Mutations in a minibinder against a Cellvibrionales acetyltransferase

The target was [ribosomal protein bS18]-alanine N-acetyltransferase from Cellvibrionales.

Target sequence: MNLDHVSIRPMSLIDINEVSYIEKIATPYPWRKEQFTDSHKKHTCLIMAIGSSIIGYVIYNTVVDDAEVINIAIHPEYQHNGYGRYLLEYLISILPKSTKRFFLEVRVTNTNAIYLYEDIGFVAICERKNYYCSASKTEDAILMALEL

Starting binder sequence: MRAVSPEEVVAFVREARARGMRGETKVERVLLEQAEAYERGEPLSERQARNLRILIDSVARYLR

Co-folded model of the target and the binder:
Amino acid sequence: MNLDHVSIRPMSLIDINEVSYIEKIATPYPWRKEQFTDSHKKHTCLIMAIGSSIIGYVIYNTVVDDAEVINIAIHPEYQHNGYGRYLLEYLISILPKSTKRFFLEVRVTNTNAIYLYEDIGFVAICERKNYYCSASKTEDAILMALEL
Amino acid sequence: MRAVSPEEVVAFVREARARGMRGETKVERVLLEQAEAYERGEPLSERQARNLRILIDSVARYLR
Repeated sequence: MNLDHVSIRPMSLIDINEVSYIEKIATPYPWRKEQFTDSHKKHTCLIMAIGSSIIGYVIYNTVVDDAEVINIAIHPEYQHNGYGRYLLEYLISILPKSTKRFFLEVRVTNTNAIYLYEDIGFVAICERKNYYCSASKTEDAILMALEL
Repeated sequence: MRAVSPEEVVAFVREARARGMRGETKVERVLLEQAEAYERGEPLSERQARNLRILIDSVARYLR
């Protein structure tokens, strides 16, 4: 992983087209663009960039002393290079100090992400059946939690 | 971490809803789903029973 020129900044409305493109190529269950626009109003949205190019993003929320990832992705060409770990560890480092638990969901077949989350210290809590849906298929999710 | 019974999950969710839980977080939504499943008679494994305690404790901290 090369951290030269890597930056993490708030997502702006201008970024959403590029973020939506990455979403479509990064997951078989992509959000619609409107979901990014809705989250921009409701949640905290960050992008990770190399120079002017967006290479990943995370959307998260905090409620009292819990935090949760709403959506996270790395551009496929930058996956398996440590950027996902970097982005998630950055997020953990900026959570309010009062935060006690951090939650995320992951597709049951996304073994690379599951290994990463377990290596960071997340543990599987339960499965949510048919949580991810597209027009022709569904997939279960694993809810995972990290104690802070 | 001690396991939770299906009856405890249902009872907790009923009380939490009375105190304002509305399903706004992932944890709350999962607890609502699990309580409904248990009311329909779906089984609870020992692993799930231990792990659901984590979710209950999380919600309990901010409903007080």

All structures and binding effects described here were computed, and none was measured.

The first mutant carried R61Q in binder helix 3, where R61 formed a salt bridge with target D65, rested against K100 and lay near the like-charged R101. For binding to the target, the mutation was predicted to be neutral. Q61 touched target V64 and hydrogen-bonded to D66 and R101, which may have offset the lost salt bridge. The starting sequence remained the best design so far.

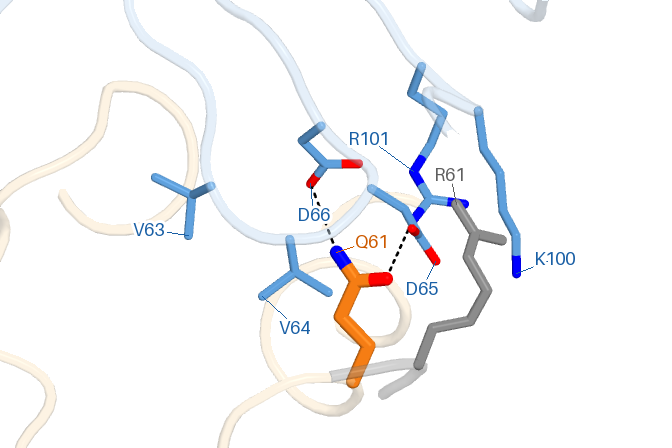
R61Q near target V64, D65, D66, K100 and R101, with the old side chain gray, the new one orange and target residues blue. In every panel, a dashed line is a polar contact in that particular model; the description keeps to bonds found in a majority of the models.

K26R and L55Y were tried together. In binder helix 2, K26 formed a salt bridge with target E105 and hydrogen bonds with E68 and V69, while L55 in helix 3 lay against target F103, I125 and L143. Predicted affinity decreased relative to the best design so far. No reliable pose emerged, so the effects of the two larger side chains could not be separated.

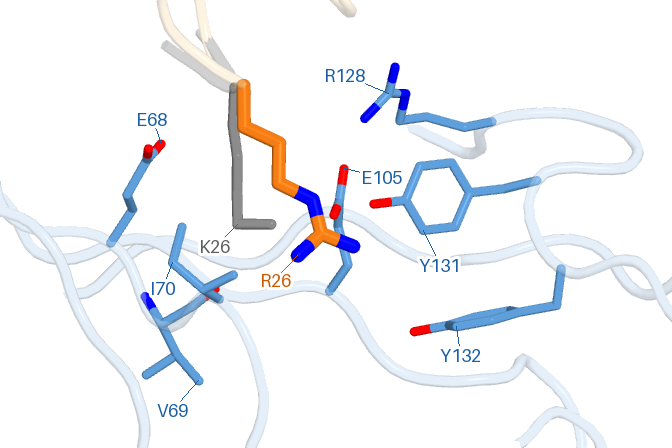
K26R overlaid on the earlier design's pose, near target E68, V69, E105 and R128.

N51W replaced a helix 3 asparagine that touched target I125 and hydrogen-bonded to the backbone of A124 and I125. The computed consequence was preserved binding, and the mutation was not kept. W51 spread over target V123, I125, A145 and E147, while binder L55 lost target L143. The added packing probably just repaid the lost interactions.

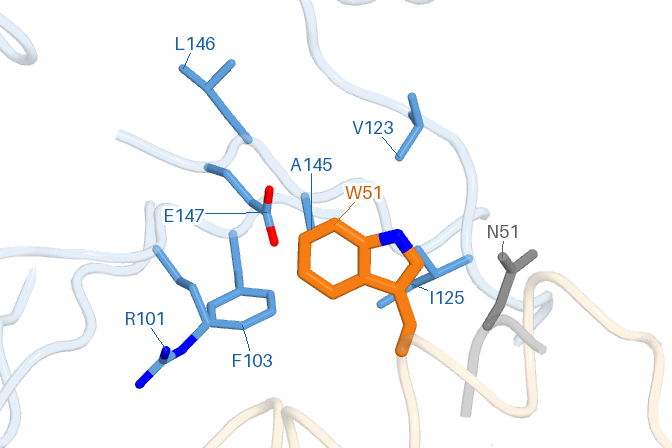
N51W with target V123, I125, A145 and E147.

V30I changed a helix 2 valine that sat against target R128 and L143, and R61A removed the arginine paired with target D65. With both adopted, the target was expected to be held more weakly. The complex could not be modelled with confidence. Since the binder had tolerated glutamine at 61, crowding at 30 was plausible, but neither mutation was tested alone.

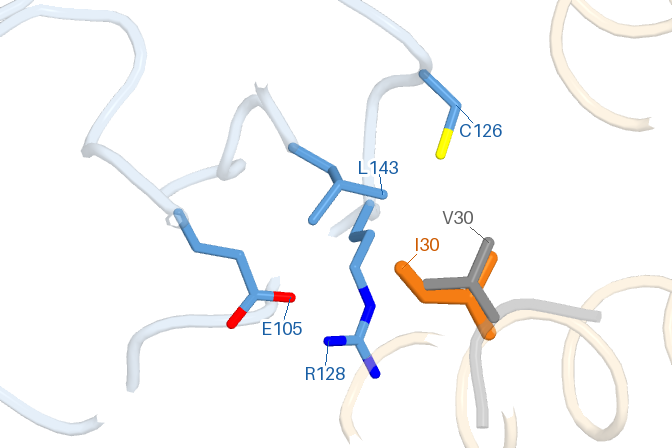
V30I with target E105, C126, R128 and L143.

K26H and L55W replaced the binder lysine paired with target E105 and the leucine lying on target F103, I125 and L143. The pair was predicted to be detrimental to binding. The binder's placement was uncertain, leaving no contacts to interpret, although tryptophan may have been too large for the leucine's site.

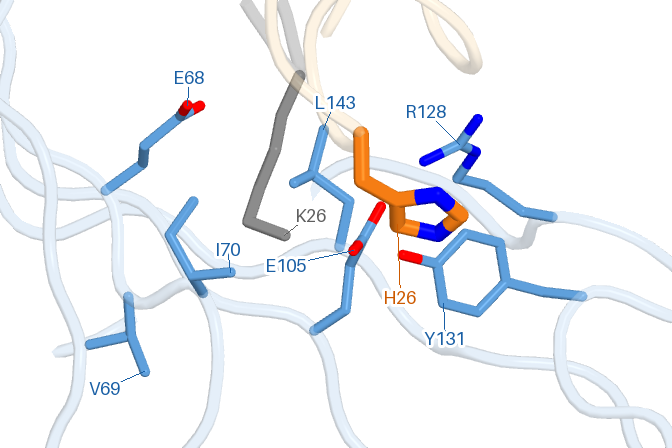
K26H superimposed on the earlier design's pose, near target E68, V69, E105 and L143.

I54E put an acid in helix 3, where I54 leaned on target R101 and made a backbone hydrogen bond to it. Modelled affinity was maintained, and the best design so far stayed unchanged. E54 kept both contacts and added a salt bridge to R101, but it also approached target E147, and binder L55 lost target L143. Repulsion and lost packing may have cancelled the new attraction.

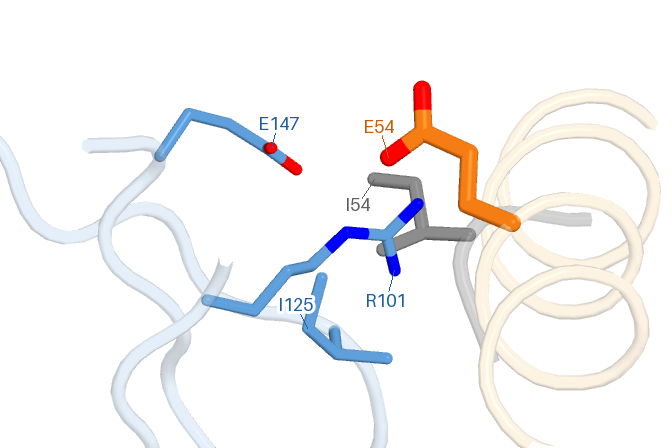
I54E with target R101, I125 and E147.

E24R altered a binder loop residue with no steady target contact, and E33P removed a helix 2 salt bridge to target R128. The predicted consequence was weakened binding. No dependable pose was found. Proline could have disturbed the helix as well as removing the charge pair, but its share of the loss was not isolated.

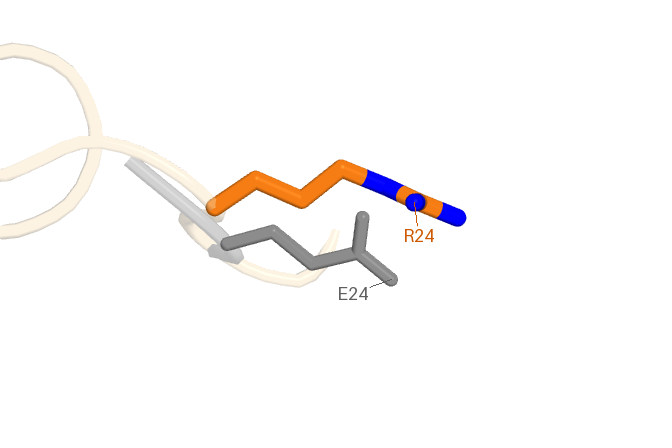
E24R, with no target residue close enough to be drawn.

V27I enlarged a helix 2 residue that rested on target F103. With this mutation, the target was expected to be held about equally tightly. I27 touched the same ring and found no new partner, so the extra carbon apparently added little. It was not carried forward.

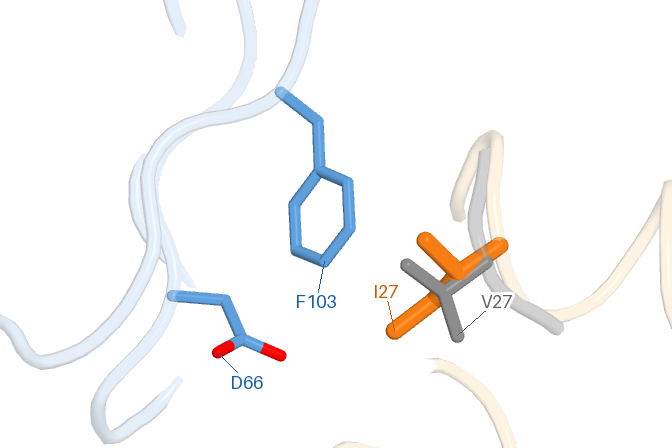
V27I with target D66 and F103.

V30L and S58I changed the binder valine against target R128 and L143 and a helix 3 serine that hydrogen-bonded to target D66. For binding, the combination was computed to be detrimental. It gave no trustworthy structure of the complex, and added bulk at either site or loss of the hydrogen bond could have been responsible.

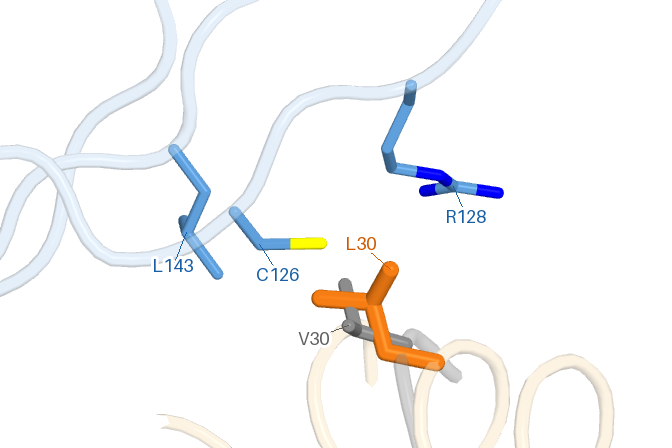
V30L with target C126, R128 and L143.

L55F alone replaced the binder leucine seated on target F103, I125 and L143. Predicted affinity fell relative to the best design so far. The binder could not be placed reliably. Together with the earlier tyrosine and tryptophan mutants, this suggested that the hydrophobic patch suited the shape of leucine and had little room for an aromatic ring.

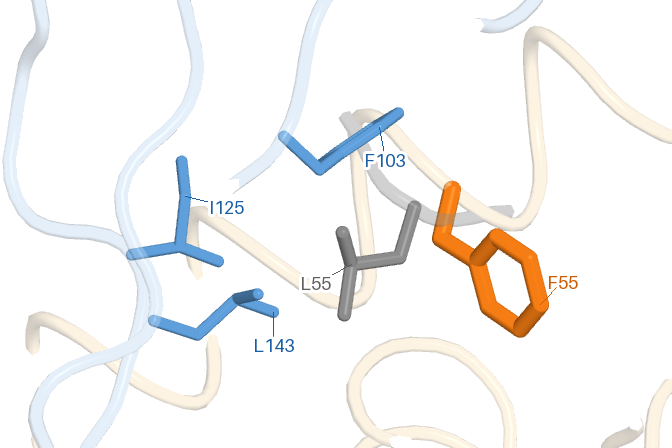
L55F overlaid on the earlier design's pose, with target F103, I125 and L143.

K26L removed the binder lysine's charge, which had paired with target E105 beside hydrogen bonds to E68 and V69. The modelled consequence was strengthened binding. L26 kept the backbone hydrogen bond to target E68 and settled against L104, E105 and L143. Burying a charge costs favorable interactions with water, so a compact nonpolar side chain may have served better than the salt bridge. This mutant became the best design so far.

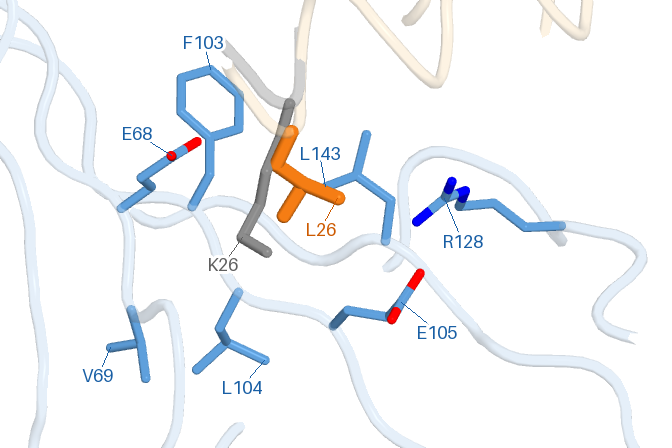
K26L with target E68, V69, L104, E105 and L143.

P6A in binder helix 1 and A49G in helix 3 were added next, at positions with no steady contact with the target. With the pair adopted, the target was predicted to be held more tightly. Neither new residue made a steady contact, and binder N51 lost its hydrogen bond to the backbone of target A124, so the contacts did not explain the gain. Both mutations were carried forward with K26L.

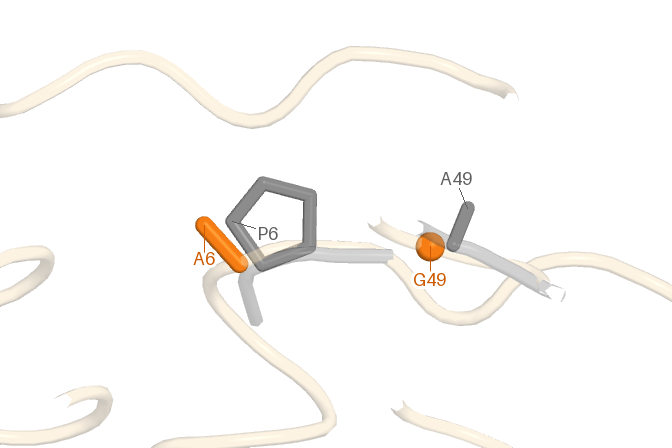
P6A and A49G, with no target residue near enough to be drawn.

V27P substituted proline for the helix 2 valine on target F103. The mutation was predicted to be beneficial for binding. P27 still touched F103, while binder L26 gained packing against target E68 and F103, and binder Q34 reached target C126. Proline is often tolerated near the start of a helix, and its rigidity may have seated this one in a way that isoleucine had not. V27P was kept.

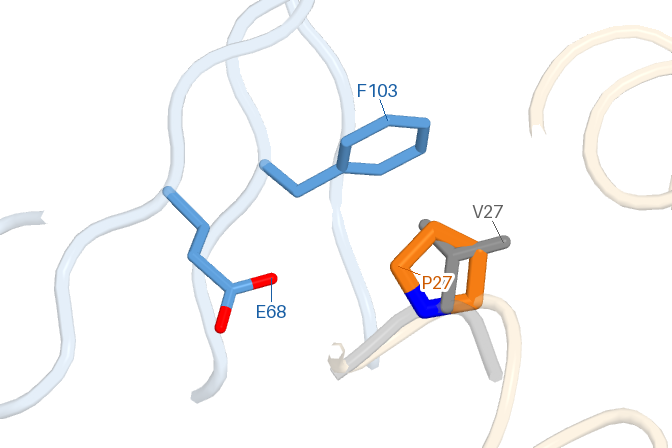
V27P with target E68 and F103.

S58P and Y62F came together in helix 3. By then binder S58 hydrogen-bonded to target D66 and R101, and binder Y62 lay against target V63, V64 and D66, with a hydrogen bond to D66. Computed affinity increased over the best design so far, and both mutations were kept. The pose shifted, leaving P58 against target R101 and F62 without a steady contact. Binder T25 lost target V63, and binder L26 lost target E68. In exchange, binder Q34 and N51 hydrogen-bonded to the backbone of target E127 and A124, respectively, and binder L52 met target I125. Closer engagement of that strand probably outweighed the losses, although neither mutation could be credited alone.

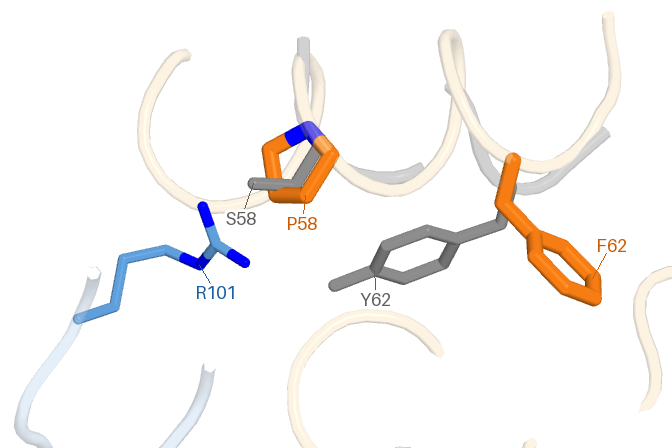
S58P and Y62F with target R101, the old binder overlaid on the new pose.

V30H put a polar ring in place of the binder valine against target R128 and L143. The predicted consequence was greatly weakened binding. H30 hydrogen-bonded to target E105 and touched C126, R128 and L143. Binder T25 and L26 regained their contacts with target V63 and E68, but binder Q34, N51 and L52 each lost an interaction along target A124 to C126. The larger residue seemed to lever the binder away from that strand.

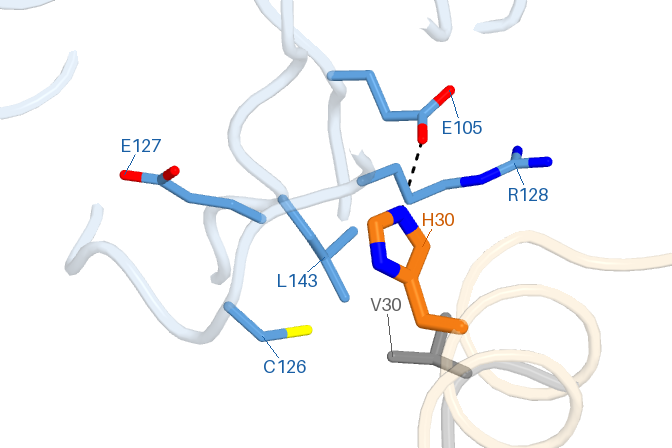
V30H with target E105, C126, E127, R128 and L143.

L52A shortened the helix 3 leucine touching target I125, and P58W enlarged the binder residue against target R101. With both adopted, the target was expected to be held far more weakly. The modelling did not settle on a pose. Lost packing at 52 and crowding at 58 were both possible causes.

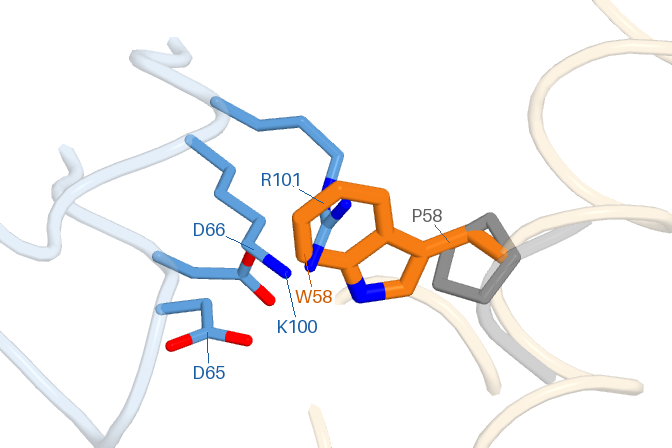
P58W superimposed on the earlier design's pose, with target D65, D66, K100 and R101.

Q34E changed the helix 2 glutamine that lay against target C126 and hydrogen-bonded to the backbone of E127. For binding, the mutation was predicted to be strongly detrimental. E34 only grazed those residues and binder L52 lost target I125, although contacts with target V63 and E68 returned. Glutamate lacks the amide hydrogen-bond donor of glutamine and brings a negative charge toward target E127, which likely loosened the hold on the strand. The mutation was not kept.

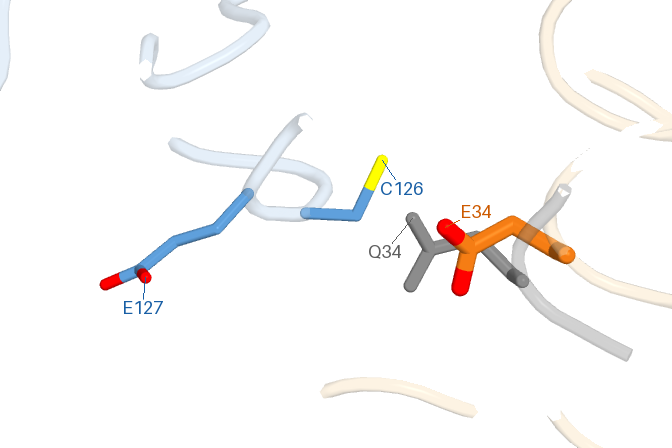
Q34E with target C126 and E127.

The best design overall carried P6A, K26L, V27P, A49G, S58P and Y62F. It was predicted to bind far better than the starting design, with a confidently modelled interface.

Final binder sequence: MRAVSAEEVVAFVREARARGMRGETLPERVLLEQAEAYERGEPLSERQGRNLRILIDPVARFLR

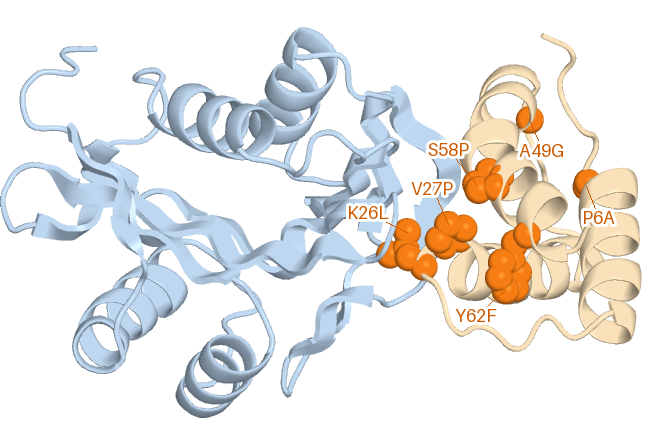
The whole final complex, with the target pale blue, the binder pale orange and side chains that differ from the start as orange spheres.

The predictions favored a binder that covered target F103, I125 and L143 with modestly sized nonpolar side chains. Binder L26 and P27 lay on target F103, V30 on target R128 and L143, L52 and I54 on target I125, and L55 across the whole patch, with P58 against target R101. Polar contacts lined this core: the amides of binder Q34 and N51 hydrogen-bonded to the target backbone at E127 and A124, and binder E33 paired with target R128. Contact along target A124 to E127 appeared to matter more than contact with V63 to E68.

The predictions disfavored phenylalanine at binder position 55, histidine at 30 and glutamate at 34, each tested alone. Other aromatics at 55, larger aliphatics at 30, arginine or histidine at 26, bulky residues at 58, alanine at 52, and E24R with E33P lost ground only in double mutants, so the case against each was less certain. In the starting design, extra bulk at binder 27 or 51 and a new salt bridge from 54 brought no predicted gain.